# Side-chain replacements in an antibody Fv modeled against a NUMOD1 domain-containing protein

The target is a NUMOD1 domain-containing protein from *Carnobacterium viridans*.

Target sequence: MKSETEMKMIKRKRSKEVTVRNKFTGEEKVFNTVGEASEFLGCSRVHLSGIISGKRKNRTEYIFSTD

Starting Fv, numbered sequentially along each chain: VH: QVQLVQSGAEVKKPGSSVKVSCKASGGTDDSGVISWVRQAPGQGLEWMGWIDSDFRKTNYAQKFQGRVIITADESSNTAYMELNSLKSEDTAVYYCAKDGLLPDQYNPDQQFEVLAIWGQGTMVTVSS VL: DIVLTQTPLSLPVSLGDQASISCRSSQSLLDSNGNTDLHWYLQKPGQSPKLLIYKASNRASGVPDRFSGSGSGTDFTLKISRVEAEDLGVYFCSQDLNLEHHTFGAGTKLELK

Here is the predicted structure of the unmutated complex.
């Protein structure tokens, strides 16, 4: 039987999801990791991570968010 | 640290085109974006556009839209700026420039992407 | 478009003087991350521009502490506490708040009287 604490731990492991939304079409996709999102977009993972964290400029048609 | 080396000076006739190259070398810090800025003799700096090769996107200043083409060749780490239908007013030094990642001095674990690395410039002279 | 207005356009000095250069933006340069997207460059005769100050007040590597940048919103100042011969040249402010249209001020020439 699973405790409330165990379910809470599982939920925390998934809090790093990345949502990618095209700001012109409104299309939205959710990825489990930044690596999966970068693979989908065909770009460098390090570059995308920098955009998401705010250290690099976002020149793309996408809006990125994380939980 | 990345270095940007540009192609040599050119003399062109009105109505012709010029294509200036900008080769990035010497570093592992790849921002993926090259900007082009020009400076007419005795004048200020004028932004022309940028290319982000990682996201395959270009952007041009409205003044140059339709006359400028910015491209990149990933295999040679070289960006190009082509300016068409040249006029005498296009006589200028043309610079490529690249963002660097610079520290936030007030929060040292953070970094900023800022236009910091400039090529040596390419003089383009348009005369009859 | 964001217009940057620099004053003065020419600033004659004696070595050892304090110098102050103003840059005024037609709109706020505060970005959505809380940073101010205003930068300063020095261009010496025959050279490419070189970054001095970024994000209003951060000194680039190798820039002496006699250079300081300040301001927020629309009004910005570059100060040189004691001008040296190597400081002579043209100073430009620049903004990249609008990534689809970067702009530069017209420049301020720092020159000997």
């Amino acid at each position: 039987m699973k405790s409330e604490t165990e379910m809470k731990m599982i939920k925390r492991k998934r809090s790093k999801e990345v949502t990618v939304r095209n700001k012109f079409t409104g299309e939205e996709k959710v990825f489990n990791t930044v690596g999966e999102a970068s693979e989908f977009l065909g770009c460098s993972r390090v570059h995308l991570s920098g955009i998401i964290s705010g250290k690099r400029k976002n020149r793309t048609e996408y809006i990125f968010s994380t939980d | 640290q990345v270095q940007l080396v540009q192609s040599g000076a050119e003399v062109k006739k009105p109505g012709s085109s010029v294509k200036v190259s900008c080769k990035a070398s010497g570093g592992t810090d790849d921002s993926g974006v090259i900007s082009w800025v020009r400076q007419a003799p005795g004048q200020g700096l004028e932004w022309m556009g940028w290319i982000d090769s990682d996201f395959r996107k270009t952007n041009y200043a409205q003044k140059f839209q339709g006359r400028v083409i910015i491209t990149a060749d990933e295999s040679s780490n070289t960006a190009y700026m082509e300016l068409n239908s040249l006029k005498s007013e296009d006589t200028a030094v043309y610079y490529c420039a690249k963002d660097g990642l610079l520290p936030d001095q007030y929060n040292p674990d953070q970094q900023f992407e800022v236009l910091a690395i400039w090529g040596q410039g390419t003089m383009v002279t348009v005369s009859s | 478009d964001i217009v940057l207005t620099q004053t003065p356009l020419s600033l004659p000095v004696s070595l050892g003087d304090q110098a102050s250069i103003s840059c005024r933006s037609s709109q706020s340069l505060l970005d959505s991350n809380g940073n101010t997207d205003l930068h300063w460059y020095l261009q010496k005769p025959g050279q490419s521009p070189k970054l001095l100050i970024y994000k209003a007040s951060n000194r680039a590597s190798g820039v002496p502490d006699r250079f300081s940048g300040s301001g927020s919103g629309t009004d910005f100042t570059l100060k040189i506490s004691r001008v040296e011969a190597e400081d002579l040249g043209v100073y430009f402010c620049s903004q990249d708040l609008n990534l689809e249209h970067h702009t530069f001020g017209a420049g301020t020439k720092l020159e000997l009287k």

All structures and effects on binding are computed estimates, untested by experiment.

## The heavy-chain loops

When it comes to H:K57L, in CDR-H2, predicted binding gets better (H: and L: mark the heavy and light chains; target residues have no prefix). H:Lys57 hydrogen-bonds to the backbone of Arg59, whereas leucine rests against neighboring Thr60. Nonpolar contact appears to serve this target loop better than a hydrogen bond from a long, flexible side chain. The mutant becomes the baseline, the best design so far, on which replacements are tested until one improves on it.

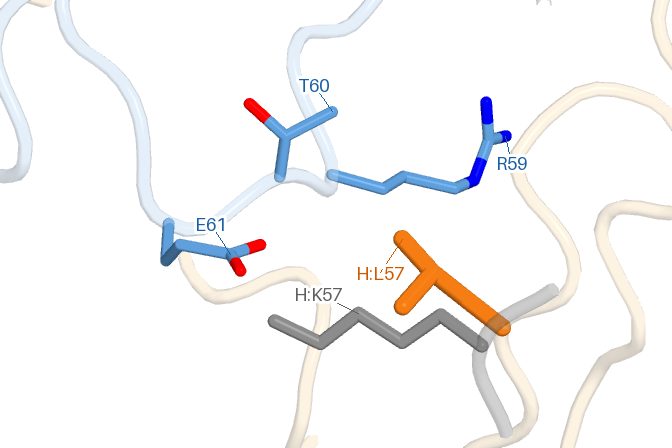
H:K57L beside Arg59, Thr60 and Glu61, with the old side chain gray, the new one orange and target residues blue. These views use one predicted model apiece and draw its polar contacts as dashes; a bond that most other predictions lack is treated as absent in the text.

Judged against the baseline, the H:F55K mutant's predicted hold on the target is far looser. H:Phe55, also in CDR-H2, lies against Cys43, Thr60 and the helical residues His47 and Ile51. With lysine, no reliable bound arrangement emerges, probably because a charged chain cannot replace an aromatic ring on this largely nonpolar patch.

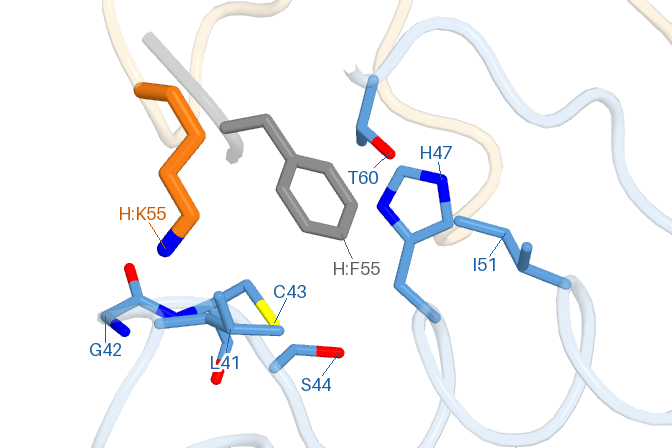
H:F55K, laid onto the earlier design's pose, near Cys43, His47, Ile51 and Thr60.

H:E113Y, when placed in the baseline, produces a large unfavorable shift in computed binding. In CDR-H3, H:Glu113 lies along Arg56 and Lys57, forms a salt bridge with Arg56, and hydrogen-bonds to the Lys57 backbone, while its own backbone bonds to that of Lys55. The tyrosine mutant cannot be positioned with confidence. Lost charge and added bulk may both count against it on this basic loop.

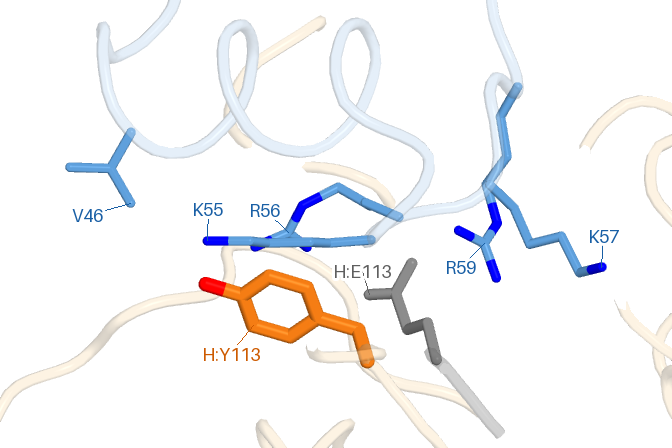
H:E113Y with Lys55, Arg56, Lys57 and Arg59.

Per the model, binding after H:D54L moves downward from the baseline. H:Asp54, in CDR-H2, touches Cys43, Ser44 and His47, hydrogen-bonding to His47 and the Ser44 backbone. Leucine still meets Cys43 and His47 but makes neither bond. Elsewhere, H:Arg56 loses its bond to the Gly42 backbone, H:Leu57 leaves Thr60 and H:Leu101 leaves Arg56. A new salt bridge between L:Glu100 and Lys23 apparently fails to compensate.

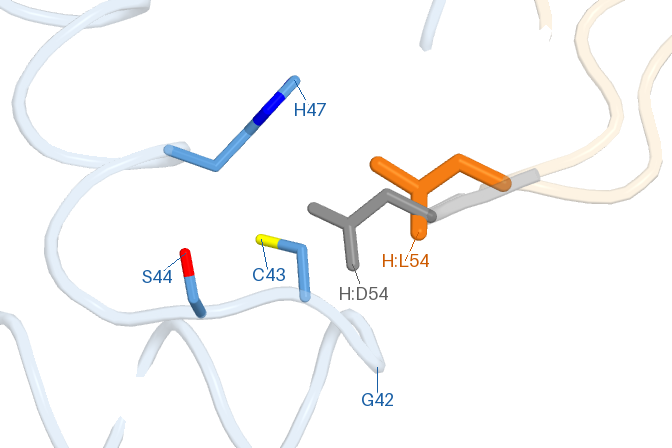
H:D54L with Gly42, Cys43, Ser44 and His47.

## The rim of the interface

The binder bearing L:E100K is predicted to engage the target more tightly than the baseline does. Neither side chain makes a lasting target contact from this CDR-L3 position, so the contacts do not explain the gain. The replacement joins H:K57L in the baseline.

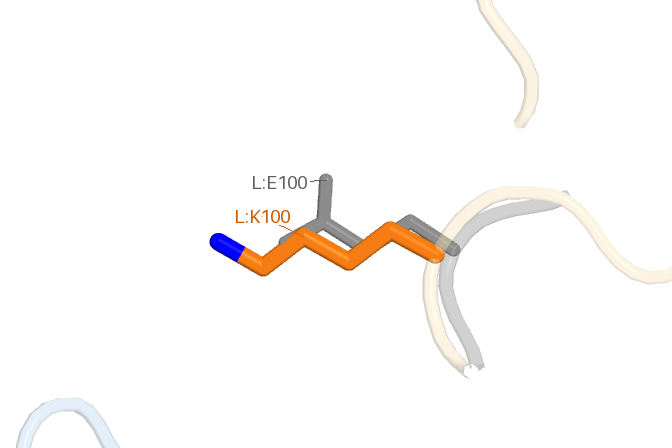
L:E100K, with no target residue close enough to be drawn.

With L:N33Y, in CDR-L1, modeled binding gets worse. L:Asn33 only grazes Gly54, and tyrosine makes fuller contact with it. However, H:Asp29 loses a salt bridge to Arg56, and H:Asp99 no longer fits closely against Lys57. The ring may gain its local contact at the expense of the fit along the basic loop.

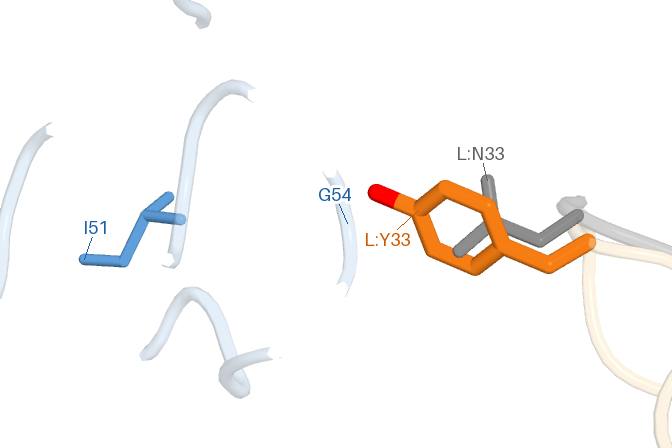
L:N33Y with Ile51 and Gly54.

The expected hold of the H:Q111E mutant is neither appreciably firmer nor looser than the baseline's. H:Gln111, in CDR-H3, touches and hydrogen-bonds to Lys55, and glutamate forms a salt bridge there instead. The cost of partly desolvating the charges may cancel their attraction. Glutamine is retained.

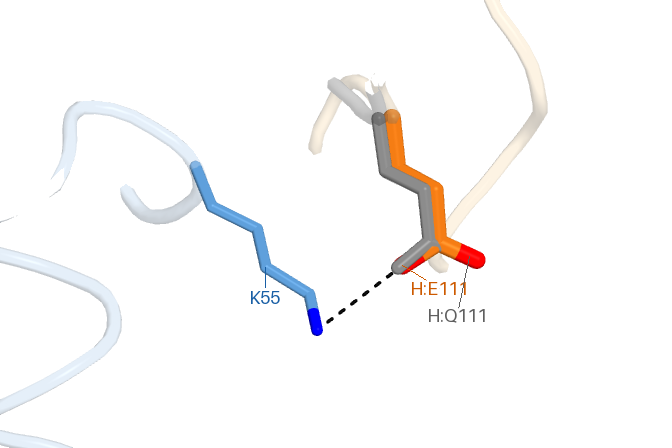
H:Q111E with Lys55.

## CDR-H1 and the neighboring aromatic contact

Placing H:G32P in the baseline shifts predicted binding favorably. H:Gly32, in CDR-H1, has no persistent partner, whereas proline sits against His47. H:Phe55 now also reaches Leu41, although H:Asp99 loses its close packing with Lys57. Proline plausibly helps by adding nonpolar surface and stiffening the loop. The baseline becomes H:K57L + L:E100K + H:G32P.

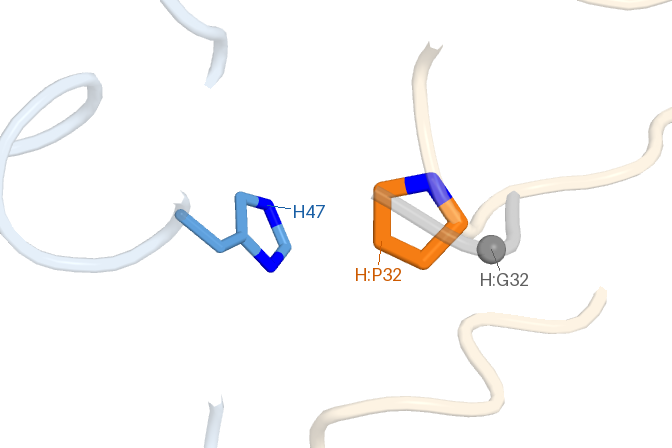
H:G32P with His47.

After H:V33I, computed binding moves downward from this new baseline. Both valine and isoleucine contact Arg59 from CDR-H1, but H:Glu113 no longer nestles against Lys57. The extra carbon may be enough to disturb how the target loop is seated.

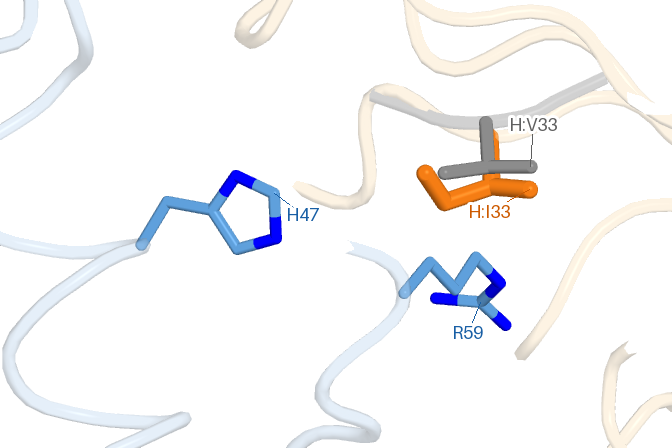
H:V33I with His47 and Arg59.

The H:F55T mutant is expected to engage the target far less tightly than the baseline. The phenylalanine ring now spans Leu41, Cys43, His47, Ile51 and Thr60, and with threonine the model finds no dependable placement. Since a small neutral residue fails as lysine does, loss of the broad hydrophobic ring is the likelier common cause.

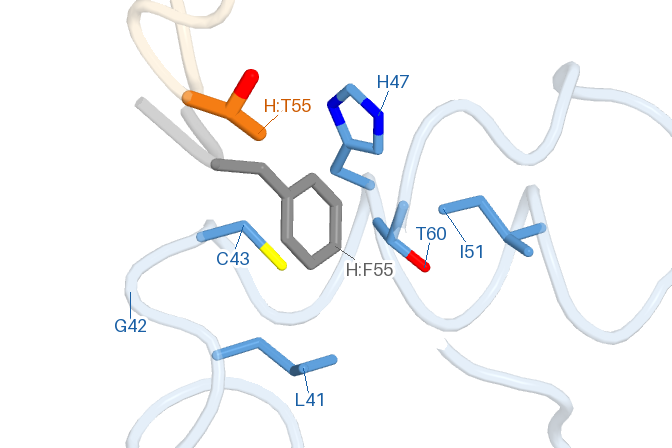
H:F55T with Leu41, Cys43, His47, Ile51 and Thr60.

As for H:V33L, predicted binding gets much worse. Leucine keeps the Arg59 contact, while H:Gln111 gains a hydrogen bond to Lys55 and L:Leu99 reaches Arg59. These contacts do not account for the drop. Together with the isoleucine result, it suggests that the site tolerates little beyond valine's size.

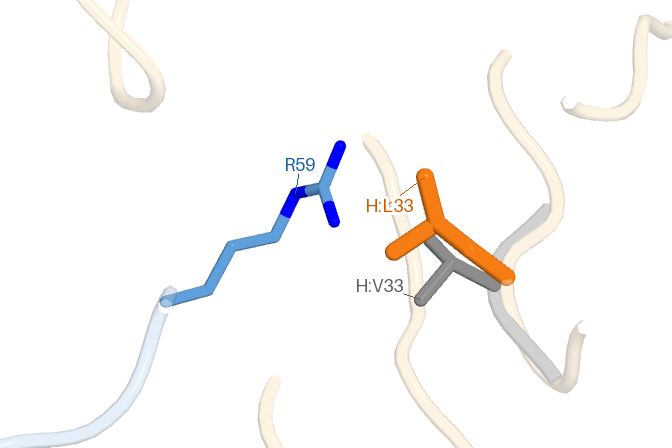
H:V33L with Arg59.

## Contacts around Ser44 and the Gly54–Arg59 loop

Compared with the baseline, the L:L99Q mutant has a looser modeled hold. L:Leu99, in CDR-L3, leans on Lys57. Glutamine preserves that contact and adds a hydrogen bond to the Asn58 backbone, while L:Lys100 comes against Arg59. The new bond may not repay the cost of removing water from an amide where leucine offered nonpolar surface.

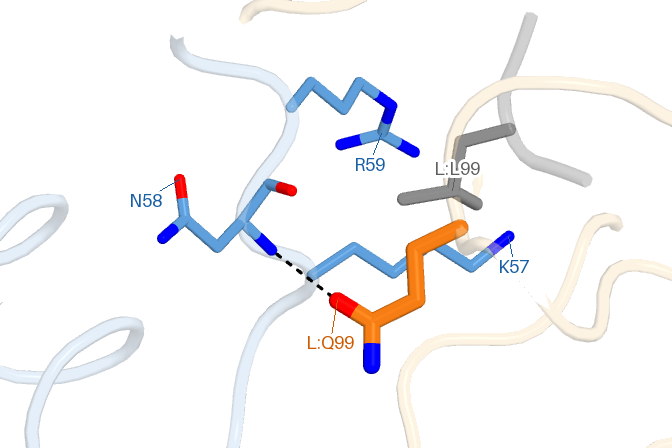
L:L99Q with Lys57, Asn58 and Arg59.

H:D54V, introduced into the baseline, shifts predicted binding very unfavorably. Like leucine, valine touches Cys43 and His47 but forfeits the hydrogen bonds to Ser44 and His47. The contacts of H:Phe55 with Leu41, H:Leu57 with Thr60 and H:Leu101 with Arg56 also disappear, suggesting that aspartate helps align the wider interface.

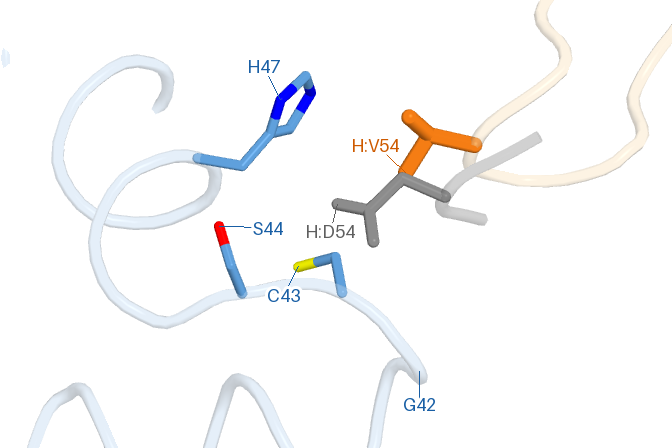
H:D54V with Gly42, Cys43, Ser44 and His47.

In the model, binding after L:N33D falls far below the baseline. Asparagine's faint contact with Gly54 gives way to no sustained contact, which seems too little to explain so large a loss. An added negative charge is evidently no guarantee of improvement, even against a basic site.

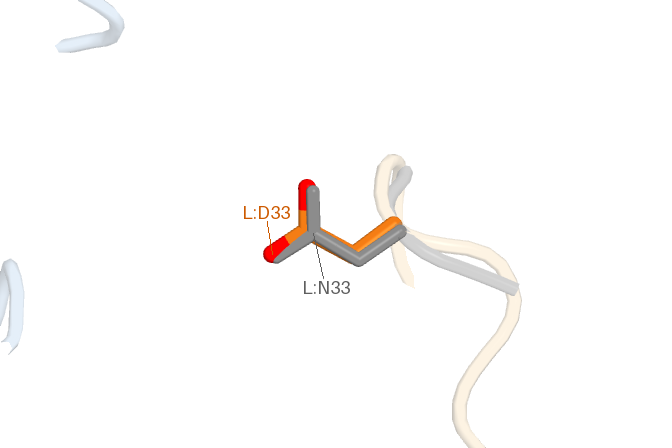
L:N33D, with the old binder laid onto the new pose and no target residue near enough to be drawn.

The binder carrying L:L99W is computed to engage the target less tightly than the baseline does. Tryptophan extends leucine's contact with Lys57 to Asn58 and Arg59. As with glutamine, touching more of the loop brings no benefit, so leucine's moderate size and aliphatic character may suit it better.

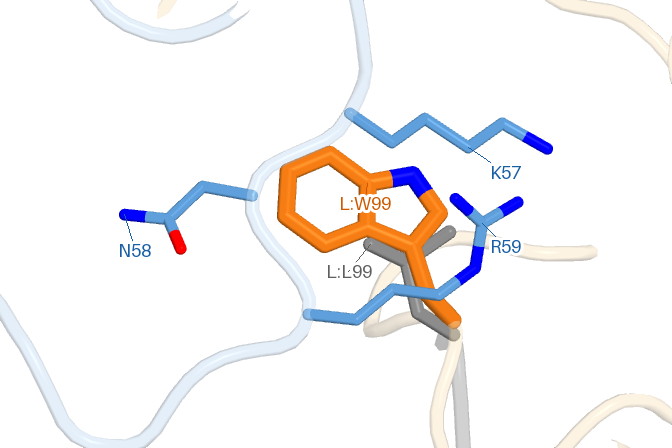
L:L99W with Lys57, Asn58 and Arg59.

In the case of H:D54Y, expected binding gets far worse. Tyrosine contacts Cys43 and His47 without reproducing aspartate's hydrogen bonds. The contacts with Leu41, Thr60 and Arg56 that valine disrupts are lost again, although H:Gln111 gains a bond to Lys55. That leucine, valine and tyrosine all fare worse points to the missing polar bonds more than to size alone.

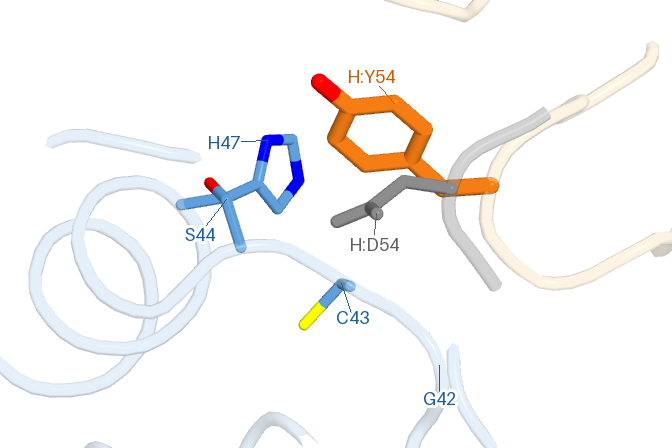
H:D54Y with Gly42, Cys43, Ser44 and His47.

Set against the baseline, the H:D29L mutant's predicted hold is looser. H:Asp29, in CDR-H1, only brushes Arg56 here, and leucine has no consistent partner. The acid may supply an attraction to Arg56, in keeping with the salt bridge it forms in an earlier baseline.

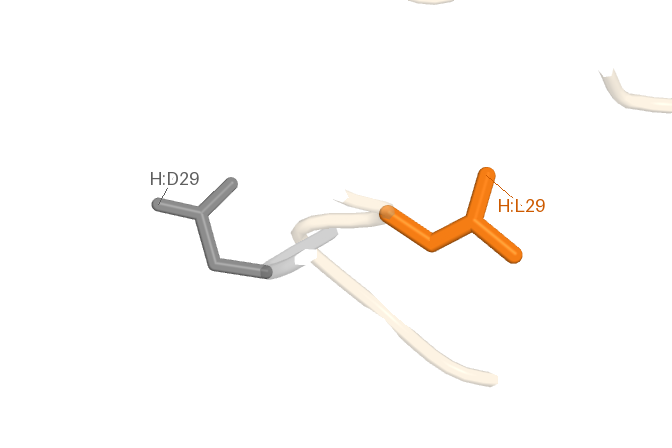
H:D29L, with the old binder laid onto the new pose and no target residue near enough to be drawn.

## The interface as a whole

The best design is H:K57L + L:E100K + H:G32P, which has a confidently modeled interface and is predicted to bind far better than the starting Fv.

Its sequence: VH: QVQLVQSGAEVKKPGSSVKVSCKASGGTDDSPVISWVRQAPGQGLEWMGWIDSDFRLTNYAQKFQGRVIITADESSNTAYMELNSLKSEDTAVYYCAKDGLLPDQYNPDQQFEVLAIWGQGTMVTVSS VL: DIVLTQTPLSLPVSLGDQASISCRSSQSLLDSNGNTDLHWYLQKPGQSPKLLIYKASNRASGVPDRFSGSGSGTDFTLKISRVEAEDLGVYFCSQDLNLKHHTFGAGTKLELK

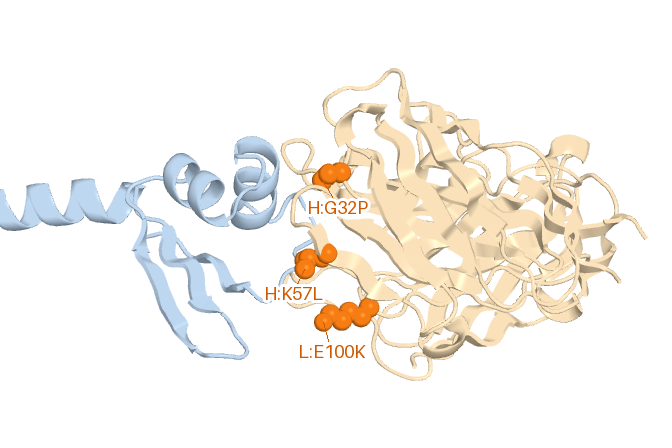
The final complex, with the target pale blue, the binder pale orange and side chains that differ from the start as orange spheres.

The predictions favor a binder that serves two adjoining surfaces. Around the target's His47 helix, they favor an aromatic ring at H:55 and a short, hydrogen-bonding aspartate at H:54, supported by proline at H:32 against His47 and leucine at H:57 against Thr60. Along the basic loop, they favor glutamate at H:113 opposite Arg56, a compact valine at H:33 against Arg59, and leucine at L:99 against Lys57. Salt bridges from H:Asp99 and L:Asp96 and packing by H:Trp50 and H:Leu101 complete this surface, although no mutant tests them.

At the rim, the models prefer lysine to glutamate at L:100, asparagine at L:33 and aspartate at H:29, despite little direct contact, and accept glutamine or glutamate at H:111. They disfavor removing the H:55 ring, exchanging the acids at H:54 or H:113 for hydrophobic or aromatic residues, enlarging H:33, and making L:99 polar or bulky for the sake of extra contacts.